# Mutating a nanobody against a SnoaL-like domain protein

The target was a SnoaL-like domain-containing protein from Hyphomicrobiales.

Target sequence: MDLPDIVNMYFDADSCNDTDALSETFAPDAVVEDEGARHQGVVAILRWWVAAKKAASYVAEPLESTVDGDKALVRAKVSGRFPGSPVTLTYSFTIKDGRIARLEIQ

Starting nanobody (VHH), numbered sequentially along the chain: QWQLVESGGGLVQAGGSLRLSCTASGFTSPIDIMGWYRQTAGNEREWVAFILRGGITHYADSVKGRFTISRDNAKNTVYLQMNSLKPEDTAVYYCAAYNLLLDLQSWGQGTPVTVSS

The predicted pose of the binder on its target:
């Protein structure tokens, strides 16, 4: 699976529960959209990410990806403490200047 | 619940420097993020810089290369070294602290900074 370096860094930080490393993957003004909610800025994104880990103890395993210019779509198997686990979700990354500018999880 | 006390604000001429500090007290939870926001009259607070407990720093584009944030975890203190100050840096500067796991946030009362031409 051929992923942009920054996307690999995101999934590595996520798997290790490494808050510092996760924060470094995002642009300062990045946006995450997940479950109909929008989280803007690195502090809001970290609050969202920690809350999700606490609530679900999820593990995300990338399965396949499509890369087109500054966008990367990654289908990942997400398992954890939530109804319907495991589920395959699509992580849509927009990359700008080597950082994640936008992440949408569907 | 943290209490945050800022110091180091004041009046300085353009091109000058100031060092802000902020100490957190009255707490039992770890402080994951400490940082600074600023606010000019009639505008929303904007973030300036923050630093994670592990030492990772983030800066707004408008202050990169001029401002340096650091923290002393043993003293629960964050510092903002502001160099090459410009009149547009004039604002009230607010210290902020966050615990991510408990979703706790505290603000200081603010320290005014005025940069004159």
């Amino acid at each position: 699976m051929d992923l942009p370096d920054i996307v690999n860094m995101y999934f590595d930080a996520d798997s290790c529960n490494d808050t510092d490393a996760l924060s470094e993957t995002f642009a300062p003004d990045a946006v995450v959209e997940d479950e109909g909610a929008r989280h803007q800025g690195v502090v809001a994104i970290l609050r969202w990410w920690v809350a999700a880990k606490k609530a679900a103890s999820y593990v995300a395993e990338p399965l396949e990806s499509t890369v087109d210019g500054d966008k990367a779509l990654v289908r990942a198997k997400v398992s954890g403490r939530f109804p319907g686990s495991p589920v395959t979700l699509t992580y849509s990354f927009t990359i700008k200047d080597g950082r994640i500018a936008r992440l949408e999880i569907q | 619940q943290w209490q945050l006390v800022e110091s180091g604000g004041g009046l300085v001429q353009a091109g000058g420097s100031l060092r802000l500090s902020c100490t957190a007290s009255g707490f039992t939870s770890p402080i994951d993020i400490m940082g600074w926001y600023r606010q000019t009259a009639g505008n929303e607070r904007e973030w300036v810089a923050f630093i994670l407990r592990g030492g990772i720093t983030h800066y707004a584009d408008s202050v990169k290369g001029r401002f340096t944030i650091s923290r002393d975890n043993a003293k629960n203190t964050v510092y903002l070294q502001m160099n090459s100050l410009k009149p547009e840096d004039t604002a009230v500067y607010y210290c902020a602290a966050y615990n991510l796991l408990l979703d706790l946030q505290s603000w200081g009362q603010g320290t005014p900074v005025t940069v004159s031409s």

All structures and effects on binding described here were computed by a prediction model, not measured in a laboratory.

## CDR3 and the helix around target R47

The first mutant, L100E in CDR3, ranked far worse than the starting design. The binder's leucine had rested against target L46, R47 and V50, whereas with glutamate the nanobody could not be placed reliably. Although R47 offered a possible charge partner, burying a carboxylate beside two hydrophobic side chains probably cost too much. The starting sequence remained the working design.

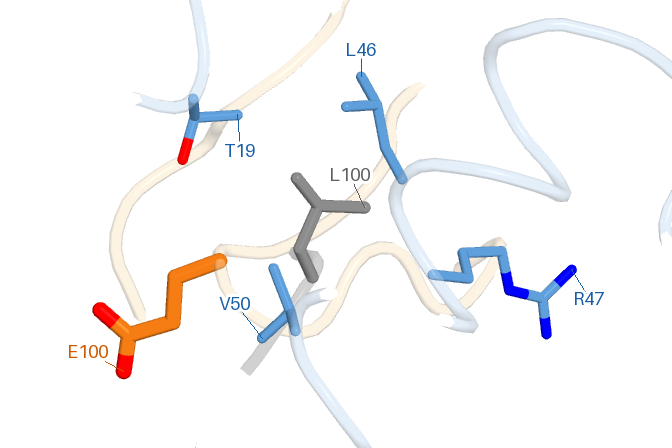
L100E laid onto the earlier design's pose, with the old side chain in gray, the new one in orange and target T19, L46, R47 and V50 in blue. In every panel, a dashed line is a polar contact in that particular model; the description keeps to bonds found in a majority of the models.

## CDR2 and the helix around target D20

G55A, in CDR2, left predicted affinity about the same. The glycine had only grazed target D20, and the alanine made no lasting contact, so there seemed to be little at stake for an extra methyl group in this background. The working design kept its glycine.

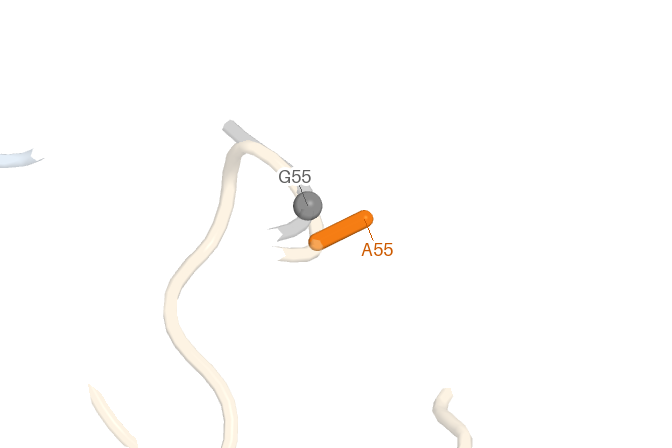
G55A, with no target residue near enough to be drawn.

I56V, one position along, came out ahead in the prediction and became the working design. Valine lay against target D20 and E24 as isoleucine had, but binder residues 55 and 56 both gained backbone hydrogen bonds to D20, while binder F50 lost its contact with target V42. Trimming one carbon may have let the loop settle closer to the aspartate.

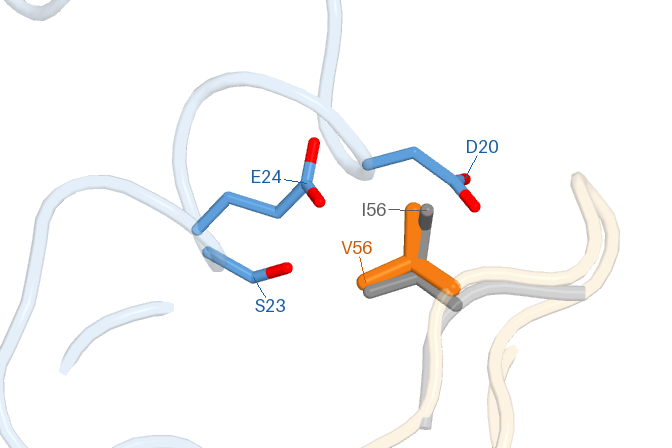
I56V beside target D20, S23 and E24.

The next mutant combined H58F in CDR2 with L104I in CDR3 and was predicted to strengthen binding, so both mutations were carried forward. Phenylalanine gave up the histidine's hydrogen bond to target S23, kept the packing against S23 and V42, and added P28. A nonpolar ring suits proline and valine neighbours, and neither residue at binder position 104 held a steady contact, but this mutant alone could not separate the two mutations.

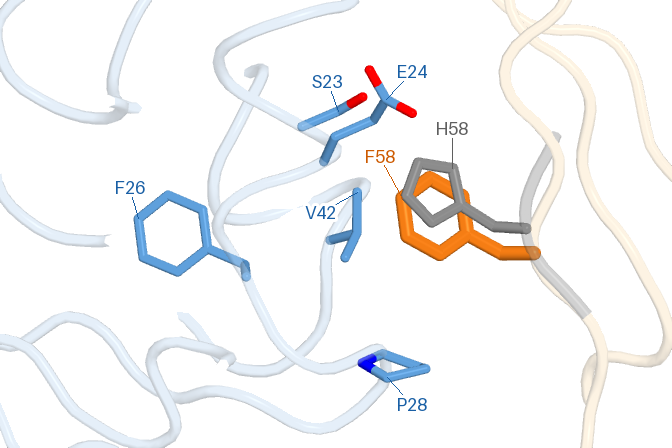
H58F among target S23, E24, F26, P28 and V42.

## CDR1 and the side chains of CDR2 and CDR3

With T28D in CDR1, the nanobody ranked about level with the working design, and the mutation was not kept. Neither threonine nor aspartate engaged the target consistently, which probably explains why the added charge mattered so little.

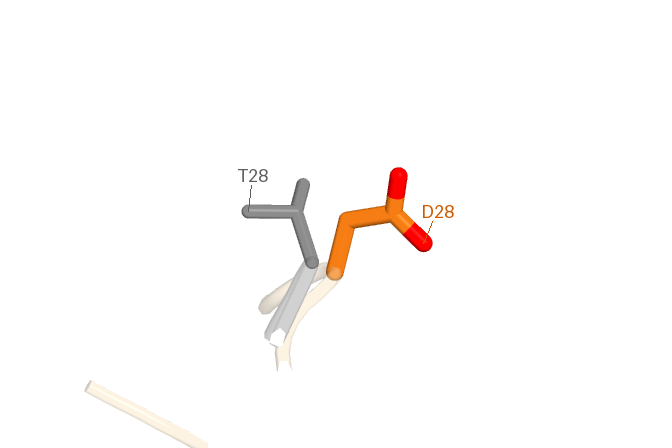
T28D on the binder, with no target residue within drawing range.

L52N, in CDR2, was predicted to weaken binding greatly and was dropped. Leucine had packed against target T19 and D20, and the asparagine mutant had no dependable binding pose. The two side chains are similar in size, which suggests that the position needed nonpolar surface, even next to polar target residues.

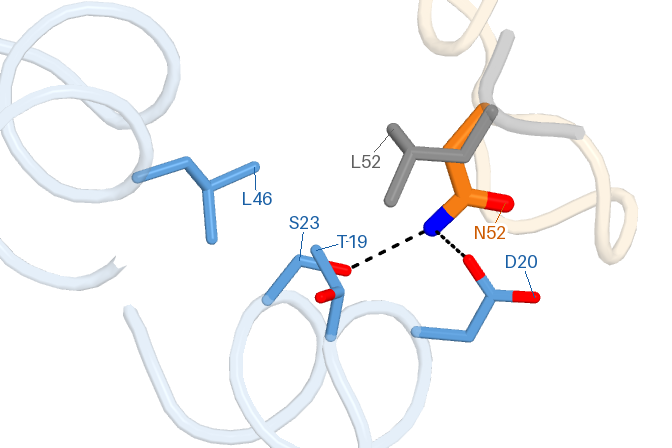
L52N with target T19, D20, S23 and L46.

Shortening a CDR3 side chain with L101V made no real difference to the ranking, so leucine stayed. Valine lost the packing against target K54 but preserved the backbone hydrogen bond to it. That side-chain contact apparently contributed little.

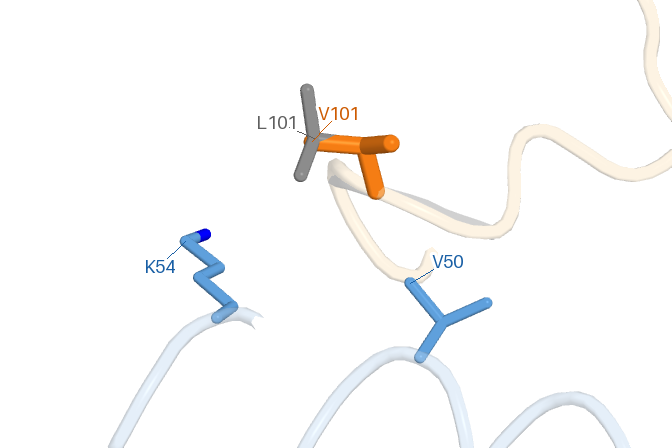
L101V near target V50 and K54.

## The surface around target P28, V42 and V43

The CDR2 mutant F58N fell far behind the working design in the prediction. Phenylalanine had covered target S23, P28 and V42, while asparagine only brushed target P28 and R99. Binder F50 regained its contact with V42, evidently without making up the loss. A short amide was probably both too small and too polar for this patch.

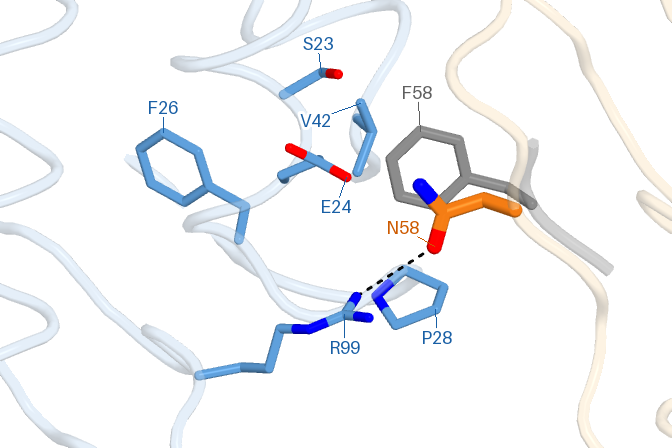
F58N with target S23, E24, F26, P28, V42 and R99.

Y98W, in CDR3, was superior by the score and joined the working design. Both tyrosine and tryptophan packed against target V43, so the contact partners alone did not explain the gain. The larger indole may have covered the valine more completely.

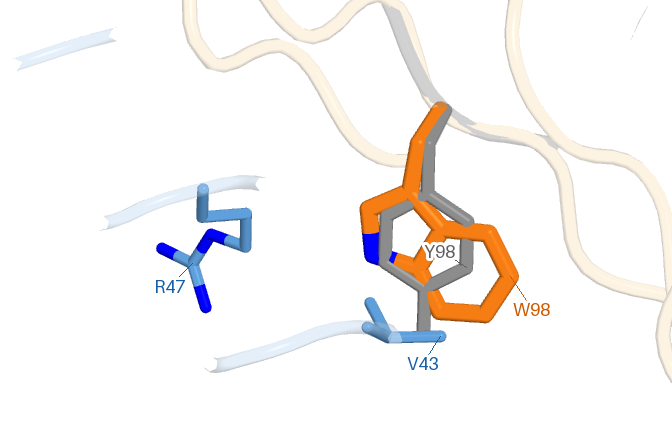
Y98W next to target V43 and R47.

Back in CDR2, F58L gave lower predicted affinity than the updated working design. Leucine held on to target V42 but no longer reached S23 or P28. Hydrophobicity alone seemed insufficient, perhaps because it took a flat ring to span these residues.

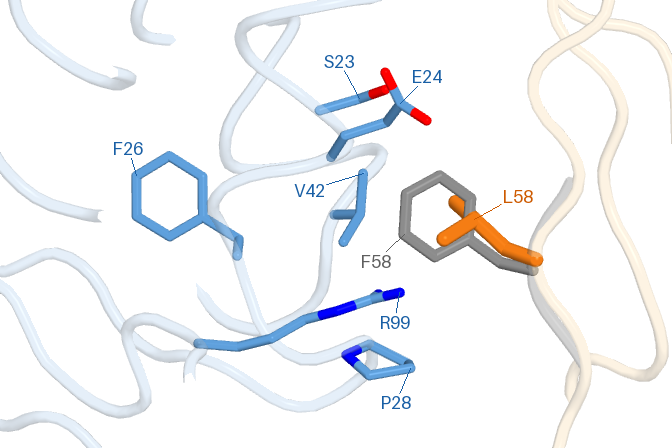
F58L shown with target residues including S23, P28 and V42.

## The CDR2 turn and the aromatic contacts

G54N, in the CDR2 turn, ranked far worse. Glycine had made a backbone hydrogen bond to target D20, and asparagine both hydrogen-bonded to D20 and packed against it. However, binder L52 lost target T19, and binder V56 lost its backbone bond to D20. The new side chain probably distorted the turn, making its own contacts at its neighbours' expense.

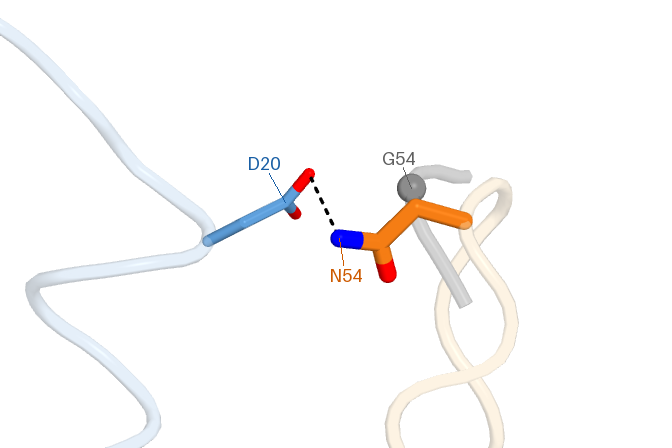
G54N beside target D20.

W98M, in CDR3, lowered predicted affinity sharply. Tryptophan had lain against target V43, but methionine left the complex without a trustworthy pose. Since tyrosine had also supported this contact, the position seemed to need a broad, rigid aromatic face that a flexible chain could not supply.

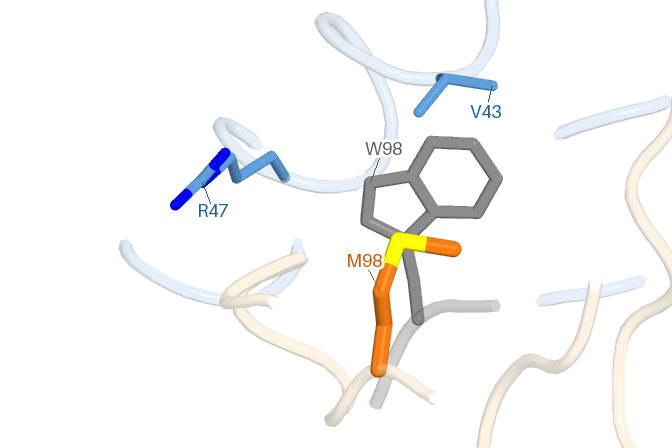
W98M with target V43 and R47.

The reversion F58H was inferior to the working design by the score. Histidine recovered its hydrogen bond to target S23 and still packed against S23 and V42, but P28 was lost. Because binder I104 stayed in place, this comparison isolated position 58 and supported phenylalanine's part in the earlier paired gain. Wider nonpolar coverage appeared to be worth more than the hydrogen bond.

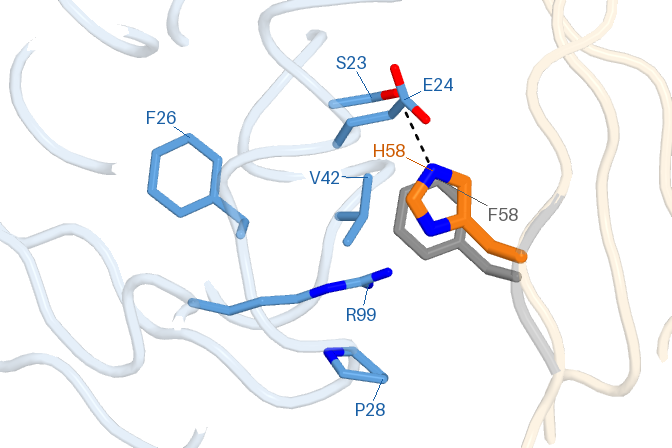
F58H among target S23, E24, F26, P28, V42 and R99.

Pairing F58H with L101E in CDR3 also came out behind. Histidine again traded target P28 for the bond to S23, while glutamate kept the backbone hydrogen bond to target K54 and lost the packing. No salt bridge to that lysine appeared, a reminder that nearby opposite charges do not always pair. The histidine alone could have accounted for the decline.

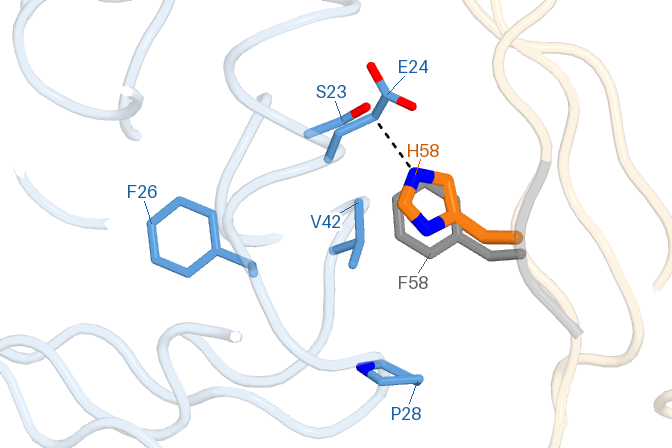
F58H in the double mutant, with target S23, E24, F26, P28 and V42.

L52N and F58N together were predicted to weaken binding severely. In the working design, L52 touched target T19, D20 and L46, and F58 touched S23, P28 and V42. With amides at both CDR2 positions, no convincing pose emerged, consistent with the large loss each mutation had caused alone.

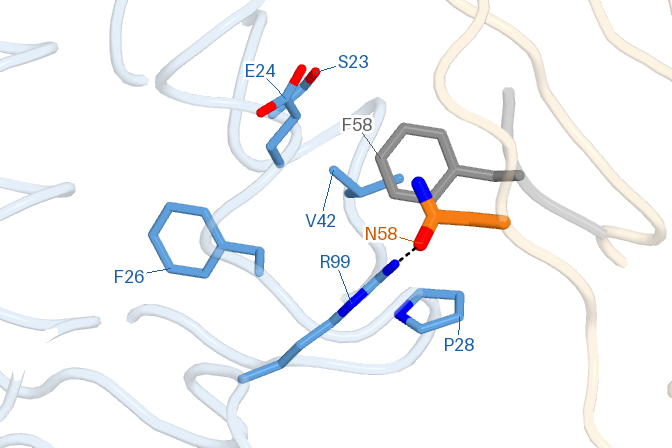
F58N in the double mutant, near target residues including S23, P28 and V42.

Another CDR2 pair, F50V and V56Q, ranked worse than the working design. V50 still met target V43 and Q56 still lay against D20 and E24, but the backbone hydrogen bonds from binder positions 54 and 56 to D20 disappeared. Binder L52 also came away from T19 and D20. The loop seemed to have shifted, though neither mutation could be singled out as the cause.

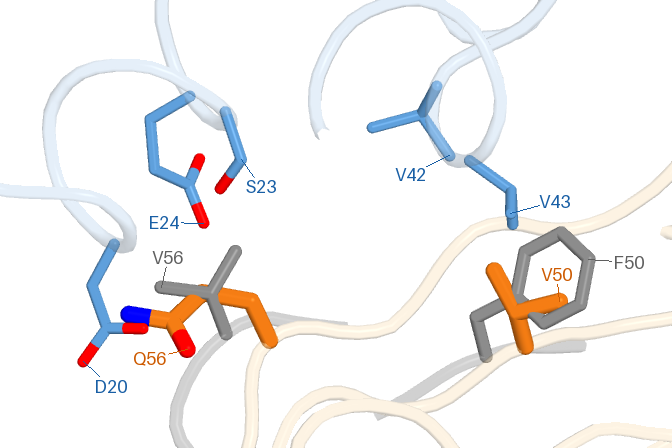
V56Q and F50V with target D20, S23, E24, V42 and V43.

Enlarging the CDR2 ring with F58W lowered predicted affinity. Tryptophan reached target S23, P28 and V42 just as phenylalanine had, yet binder I33 in CDR1 lost target V43, and framework W47 lost target P28. The extra bulk may have held those parts of the nanobody away from the surface.

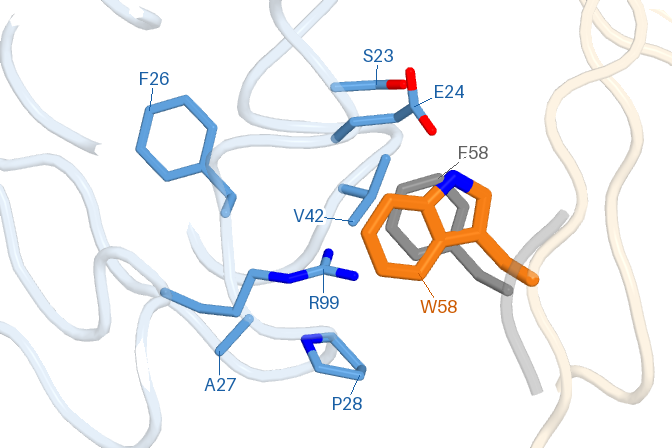
F58W surrounded by target S23, E24, F26, A27, P28, V42 and R99.

G55L, in the CDR2 turn, came out far behind in the prediction. By then the glycine made a backbone hydrogen bond to target D20. Leucine hardly reached D20, and binder V56 lost its backbone bond as well. Alanine had been tolerated before those two bonds formed, so the difference could reflect leucine's bulk, the more closely engaged loop, or both.

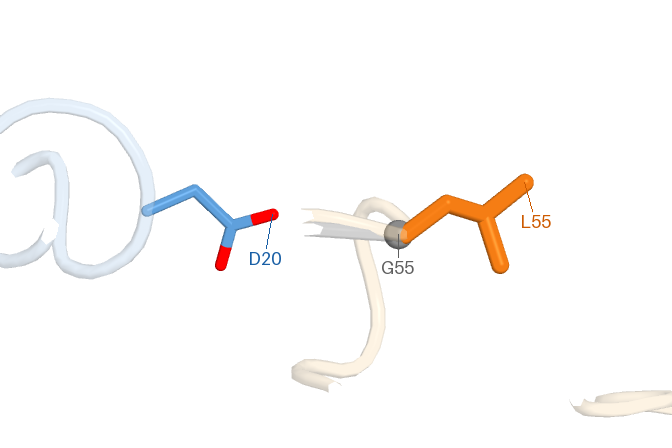
G55L near target D20.

## The whole interface

The best design overall carried I56V, H58F, Y98W and L104I. It ranked far better than the starting nanobody, and its interface was predicted with moderate confidence.

Final sequence: QWQLVESGGGLVQAGGSLRLSCTASGFTSPIDIMGWYRQTAGNEREWVAFILRGGVTFYADSVKGRFTISRDNAKNTVYLQMNSLKPEDTAVYYCAAWNLLLDIQSWGQGTPVTVSS

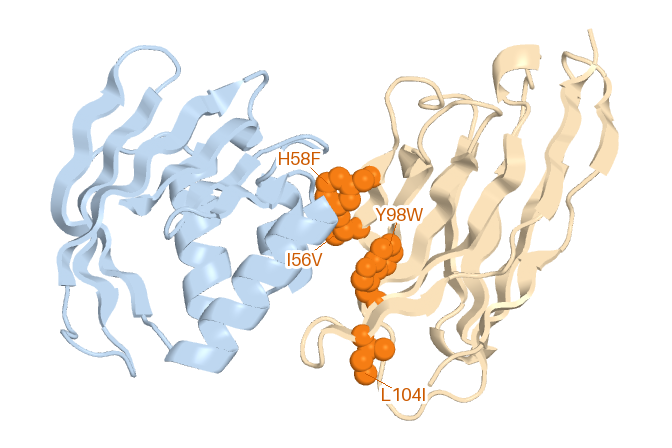
The final complex, with the target in pale blue, the binder in pale orange and the side chains that differ from the start as orange spheres.

In CDR2, the predictions favored a compact turn of G54, G55 and V56 that offered its backbone to target D20. On either side, they preferred a nonpolar leucine at 52 against target T19, D20 and L46, and phenylalanine at 58 across target S23, P28 and V42. Histidine, leucine, tryptophan and especially asparagine all ranked below that phenylalanine.

In CDR3, they favored a large aromatic at 98 over target V43, with tryptophan the best of those tried, and a hydrophobic leucine at 100 against target L46, R47 and V50. Binder positions 28 and 101 looked more permissive. Binder I33, W47 and F50 supplied further packing, and D103 formed a salt bridge with target R47, but none of these was tested alone.

By these predictions, the things to avoid were polar or charged replacements at binder positions 52, 58 and 100, loss of the ring at 98, an oversized ring at 58, and substantial side chains in place of the turn's glycines.